# Fitting a minibinder to a small nuclear ribonucleoprotein

How can a small protein grip a surface that mixes greasy side chains, exposed backbone and charged lysines? Nonpolar groups gain from burial, whereas polar groups need partners to replace the water they lose. That was the problem posed by this site on probable small nuclear ribonucleoprotein F from Neurospora crassa.

Target sequence: MSFVPVNPRPFLQDLVNSFVTIRLKWGETEYVGRLVSIDSYMNIQLSDTKEYINRKFTGALGQVLIRCNNVLYIKKADEAETSGDVKMEE

The 70-residue starting minibinder: NPPSYNPENHIVVFLFLRKSGMLIAYIIPKESLDELRRNLEEVVEELRRKYGLSEEDAEEVRRVFEKVLQ

The two are predicted to dock like this:
């Protein structure tokens, strides 16, 4: 299989207003929130954000700004993650 | 040939290659994650060769993909 490197910005712009899951490189940390914006430095703003550490819910954070150098991956949130009761653990 | 991608079925994996100073991304179809897991070393070696990655950058690629796959 061939993996093609891309500029992530167009892909992320298509996800604006969708709920996304962002996993960080450290701390076993994930955020699930609505993608609000991506600035020119690839800083990512989320709203309605829930934090999970080691797959356990740790808090509702509201708005979160994430620097791209901390991001491991981004995906569109699964239906379970976007329902009114997102569950990663328990 | 250009990659085909759909936000519903892909994840975007970020690679910050410290030695080369590059931020790149891979758009990986969710259905391809098992294949990546099975062929990880071959994929990393292909990327190393194709893009002339240093050993340090290739090791970072491997570590990132391993973390994505866990």
């Amino acid at each position: 299989m061939s993996f093609v490197p891309v500029n992530p910005r167009p892909f992320l712009q298509d996800l604006v207003n969708s709920f996304v899951t962002i996993r960080l490189k450290w701390g076993e940390t994930e955020y699930v929130g609505r993608l609000v914006s991506i600035d020119s430095y690839m800083n990512i703003q989320l709203s309605d954000t829930k934090e999970y550490i080691n797959r356990k819910f740790t808090g509702a954070l509201g708005q979160v700004l994430i620097r791209c150098n901390n991001v491991l991956y981004i995906k569109k949130a699964d239906e379970a993650e976007t329902s009114g009761d997102v569950k990663m653990e328990e | 040939n250009p990659p085909s991608y759909n936000p519903e079925n892909h994840i975007v994996v970020f690679l910050f290659l410290r030695k080369s100073g590059m931020l790149i991304a891979y758009i990986i179809p969710k259905e391809s994650l098992d294949e990546l897991r099975r062929n990880l070393e071959e994929v990393v070696e292909e990327l190393r060769r194709k893009y002339g990655l240093s050993e340090e950058d290739a090791e970072e690629v491997r570590r990132v993909f391993e973390k994505v796959l866990q």

All structures and effects on binding here were computational judgments about a modelled interface, and none was measured. Each candidate was built from, and compared with, the best sequence so far, called the working design.

## 1. Pro7→Ala

Pro7 lay in a binder loop and had no assignable partners, because the starting design could not be placed reliably on the target. Following Pro7→Ala, the target was predicted to be bound just as poorly. The placement stayed uncertain, and the substitution was dropped.

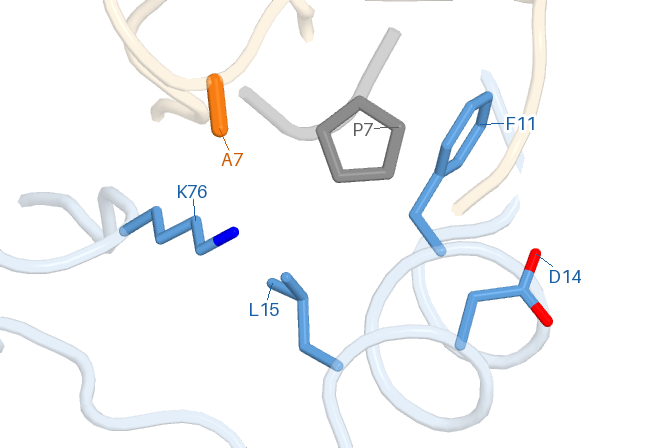
Pro7→Ala, with the old side chain in gray, the new one in orange, and target Phe11, Asp14, Leu15 and Lys76 in blue. Dashes in these pictures mark polar contacts in a single prediction; the text follows the consensus of the predictions, so the two can differ.

## 2. Lys67→Tyr

Consider next Lys67→Tyr, in the binder's second helix, where the lysine likewise had no known partner. It did not change predicted binding. Trading a charge for an aromatic ring left the complex unresolved, so lysine stayed.

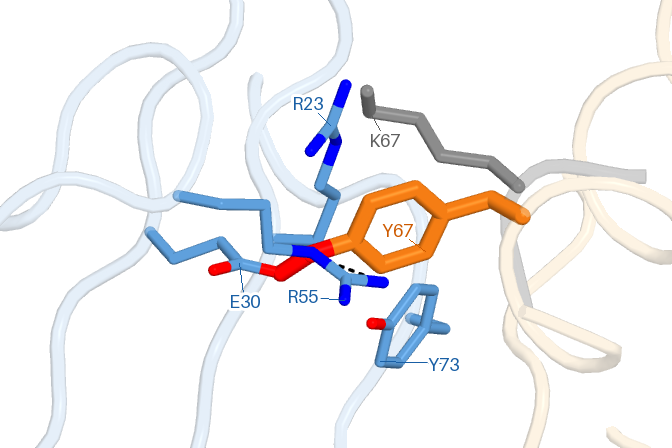
Lys67→Tyr with target Arg23, Glu30, Arg55 and Tyr73, the old binder overlaid on the new pose.

## 3. Glu8→Trp

Binder Glu8 was another loop residue without defined contacts. With Glu8→Trp, the computed hold on the target remained equally poor. A large nonpolar side chain here was apparently not enough to settle the binder, and the starting sequence remained the working design.

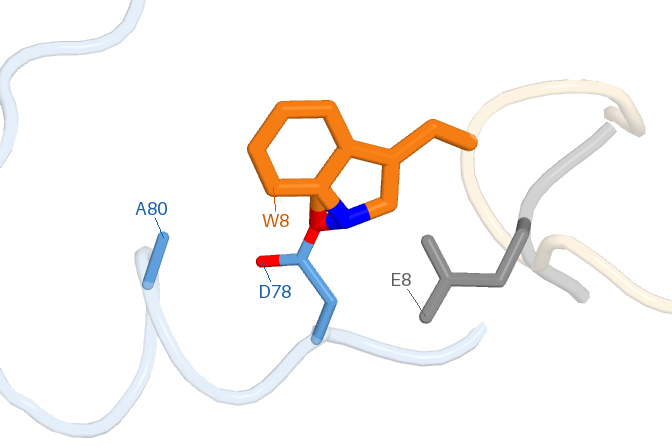
Glu8→Trp with target Asp78 and Ala80, the old binder overlaid on the new pose.

## 4. Tyr5→Leu

Tyr5, also in a binder loop, had no established contacts either. Tyr5→Leu seemed to enhance predicted affinity, and this candidate became the working design. An interface could now be described, yet Leu5 itself made no consistent contact with the target. Its contacts therefore did not explain the gain, which may have been indirect.

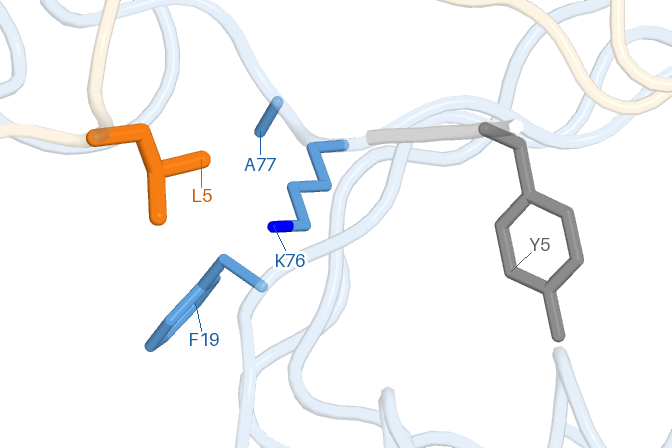
Tyr5→Leu with target Phe19, Lys76 and Ala77, the old binder overlaid on the new pose.

## 5. Val12→Met/Tyr26→Phe

Val12, in the binder's first strand, shared a backbone hydrogen bond with target Ile74. Tyr26, in the second strand, lay against target Phe3, Val4 and Pro5 and hydrogen-bonded to the Phe3 backbone. The pair's computed effect on binding was essentially null, and it was set aside.

Met12 kept the backbone bond and reached target Pro8, Phe11 and Leu12. Phe26 kept the ring's packing but, lacking a hydroxyl, lost the hydrogen bond. These changes may have cancelled, or each may have mattered little.

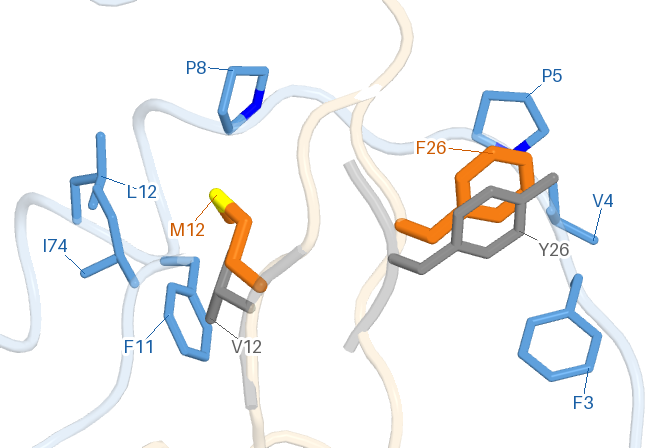
Val12→Met/Tyr26→Phe with target Phe3, Val4, Pro5, Pro8, Phe11, Leu12 and Ile74.

## 6. Ser4→Pro

Ser4 sat in a loop with no lasting target contact. Ser4→Pro on the binder left predicted binding flat against the working design. Pro4 rested on target Asp14, while other contacts were both gained and lost. A nonpolar ring probably had little to offer an aspartate, and serine was retained.

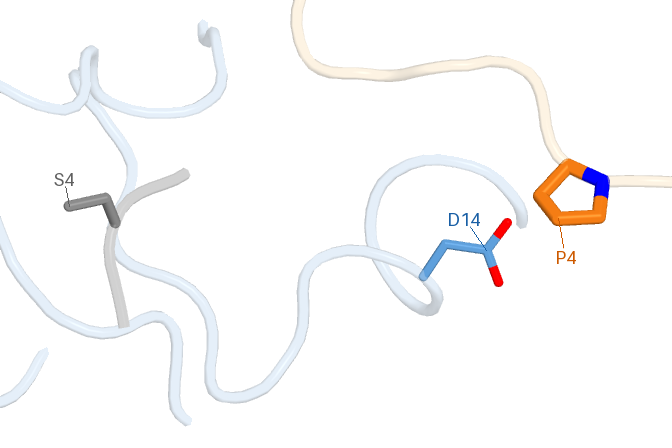
Ser4→Pro with target Asp14, the old binder overlaid on the new pose.

## 7. Tyr51→Phe

Tyr51, in the binder's first helix, leaned on target Pro5. Following Tyr51→Phe, the target was predicted to be bound slightly worse, so tyrosine stayed. The candidate could no longer be positioned reliably. The hydroxyl may have helped, although no target contact showed how.

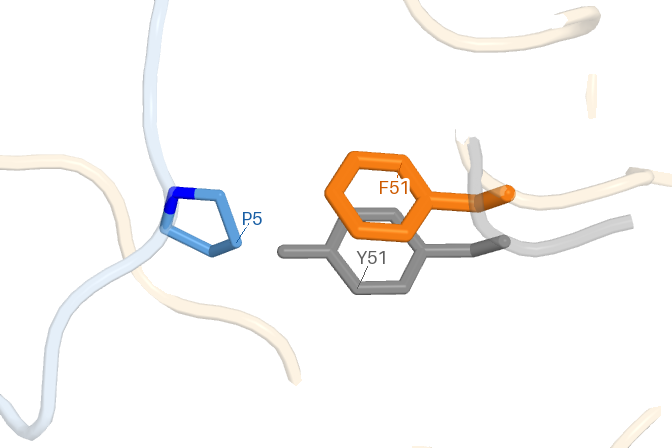
Tyr51→Phe with target Pro5.

## 8. Asn9→Arg/Tyr26→Ile

Now take Asn9→Arg/Tyr26→Ile. Binder loop residue Asn9 had no regular partner, whereas Tyr26 covered target Phe3 through Pro5. The pair made little difference to predicted binding and was not kept.

Arg9 found no steady partner either. Ile26 touched only target Phe3 and lost the hydrogen bond, while binder Pro2 and Leu23 picked up target Phe11 and Cys68, respectively. Those additions may have compensated for the missing ring.

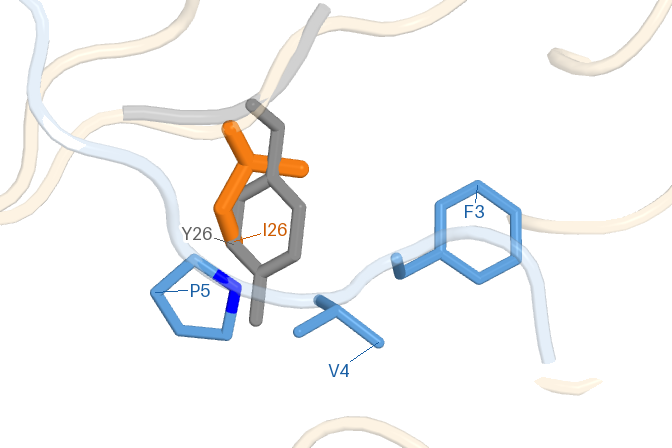
Tyr26→Ile with target Phe3, Val4 and Pro5.

## 9. Ser32→Tyr

Ser32, in the binder's first helix, only grazed target Phe3. With Ser32→Tyr, the modelled hold was about unchanged, although the binder's placement became doubtful. No contacts could be assigned to the new ring, and it was not adopted.

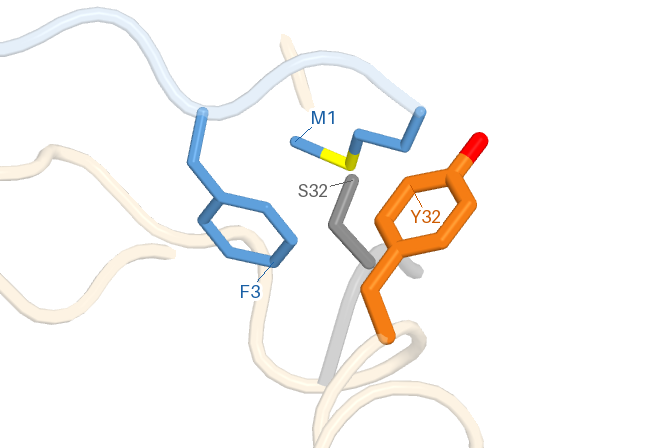
Ser32→Tyr with target Met1 and Phe3.

## 10. Val43→Trp

Further along that helix, binder Val43 pressed against target Phe3. Val43→Trp seemed to leave predicted affinity intact. Trp43 covered target Ser2 as well as Phe3, but among other shifts, binder Tyr51 lost target Pro5. The extra bulk apparently redistributed packing without improving it, so valine stayed.

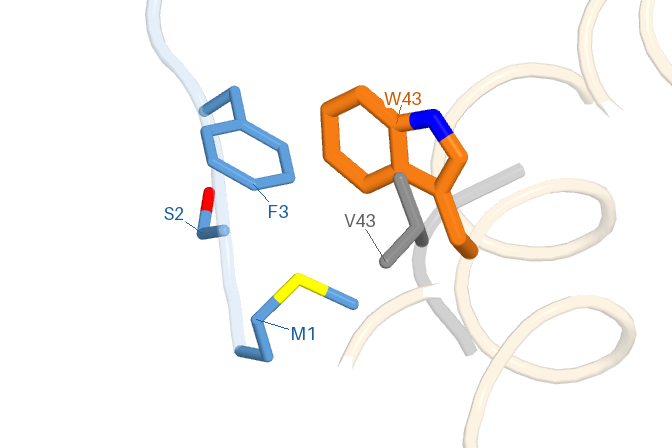
Val43→Trp with target Met1, Ser2 and Phe3.

## 11. Ala25→Gly/Ser32→Ala

Ala25, in the binder's second strand, shared a backbone hydrogen bond with target Val6 and touched target Pro8. Binder Ser32 brushed target Phe3. The computed effect of the pair was neutral, and neither substitution was carried forward.

Gly25 kept the hydrogen bond, which needs no side chain, but lost the Pro8 contact. Ala32 remained at the fringe of Phe3. New contacts from binder Glu46 and Leu47 to the target's N-terminal loop may have offset the lost packing.

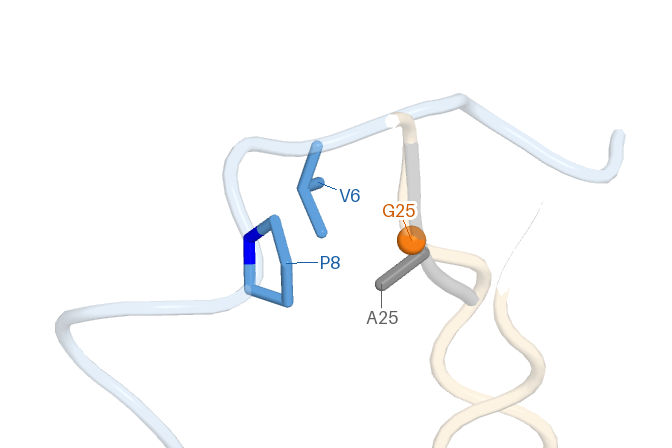
Ala25→Gly with target Val6 and Pro8.

## 12. Lys50→Arg/Val64→Asp

Lys50, in the binder's first helix, skimmed target Val4 and Pro5, while Val64, in the second, rested on target Leu72. Lys50→Arg/Val64→Asp sent predicted binding far above that of the working design, and both substitutions were carried forward.

Asp64 still touched Leu72 and added a salt bridge to target Lys25. Binder Phe16 gained a backbone hydrogen bond to the same lysine. Arg50 made only glancing contacts with target Phe3, Val4 and Pro5. Pairing a charge beside nonpolar packing was the likeliest explanation, but neither substitution was tested alone, so the credit belonged to the pair.

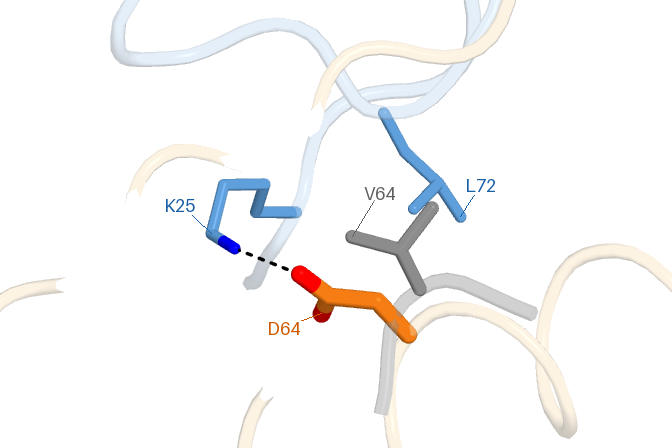
Val64→Asp with target Lys25 and Leu72.

## 13. Ala25→Ile

Binder Ala25 still bonded to the backbone of target Val6 and touched target Pro8. Following Ala25→Ile, the target was expected to be bound about as well as before, and alanine stayed. Ile25 reached target Met42 in addition to Pro8, but the backbone bond disappeared. As with glycine, a change of size here seemed merely to trade one contact for another.

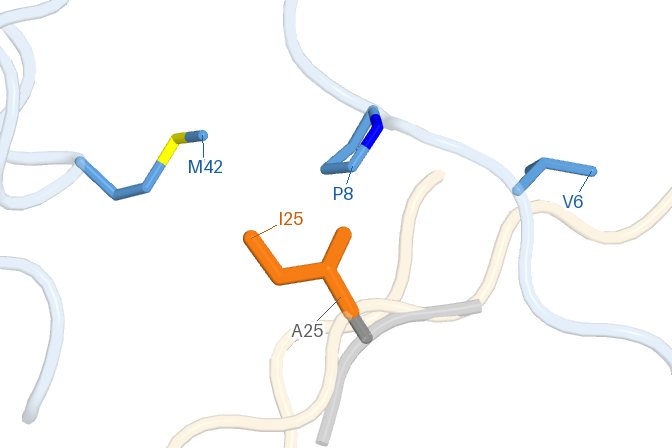
Ala25→Ile with target Val6, Pro8 and Met42.

## 14. Val13→Ile

Turn to Val13→Ile, in the binder's first strand, where valine scarcely reached target Leu72 and Tyr73. It helped predicted binding and joined the working design.

Ile13 touched those residues just as lightly. Its neighbour Phe14, however, left target Pro8 and gained target Leu12 and Cys68, while binder Leu23 met target Met42. The extra carbon may have acted indirectly, seating nearby side chains better on the hydrophobic patch.

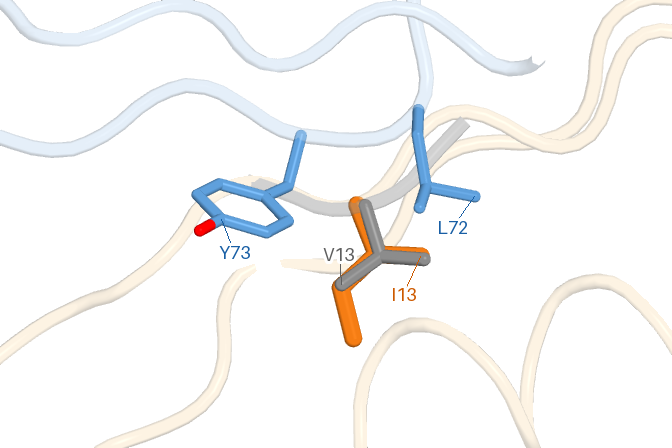
Val13→Ile with target Leu72 and Tyr73.

## 15. Leu47→Met

Leu47, in the binder's first helix, made marginal contact with target Pro5. With Leu47→Met, the computed hold was essentially unchanged, and leucine was kept. Met47 had no persistent target partner. Binder Phe14 and Leu23 lost their recently gained contacts while others appeared, a caution against treating that packing as the whole explanation for the previous gain.

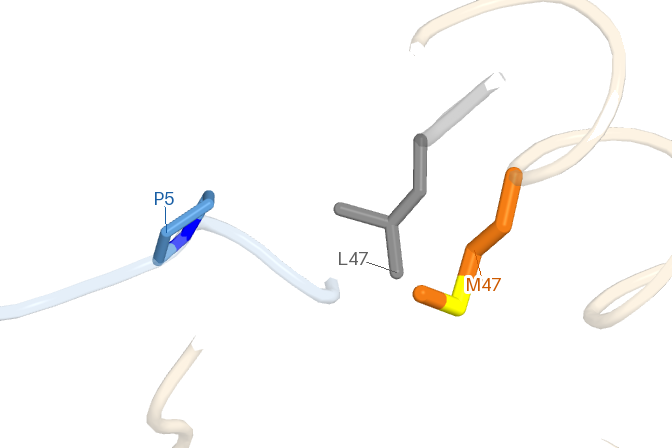
Leu47→Met with target Pro5.

## The resulting design and what the target wants

The best design was candidate 14, carrying Tyr5→Leu/Val13→Ile/Lys50→Arg/Val64→Asp. It had a confidently modelled interface and was predicted to bind far better than the start.

Final sequence: NPPSLNPENHIVIFLFLRKSGMLIAYIIPKESLDELRRNLEEVVEELRRRYGLSEEDAEEVRRDFEKVLQ

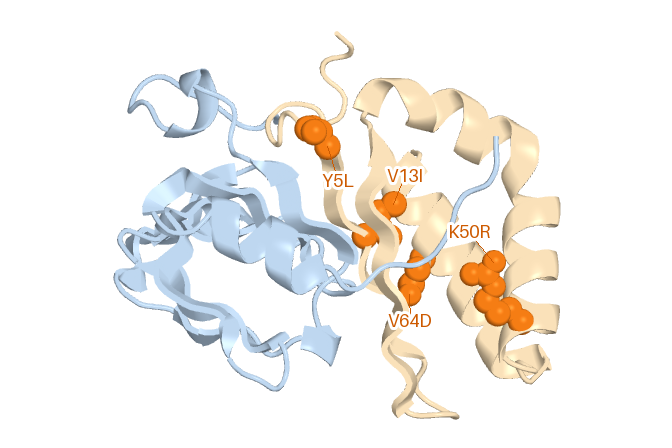
The whole final complex, with the target pale blue, the binder pale orange and the substituted side chains as orange spheres.

The predictions favored an interface built on backbone pairing, with binder Val12, Phe14 and Ala25 bonded to target Ile74, Leu72 and Val6, respectively. Nonpolar side chains surrounded these bonds. Binder Phe14 covered target Leu12, Met42, Cys68, Val71 and Ile74, with binder Leu23 alongside, while binder Tyr26, Ile28, Leu36 and Val43 gathered around target Phe3.

Near the target's lysines, the favored design supplied acids: binder Glu60 and Asp64 for target Lys25, and binder Glu8 for target Lys76. The largest predicted gain came when Asp64 arrived together with Arg50. Leucine at binder position 5 and isoleucine at 13 were also favored, despite little direct contact.

The predictions gave no reason to add bulk at binder positions 25, 32 or 43. They argued for avoiding Tyr32 and Phe51, both of which made the binder's placement uncertain. Overall, they favored aliphatic and aromatic side chains around the paired strands, with complementary charges beside them.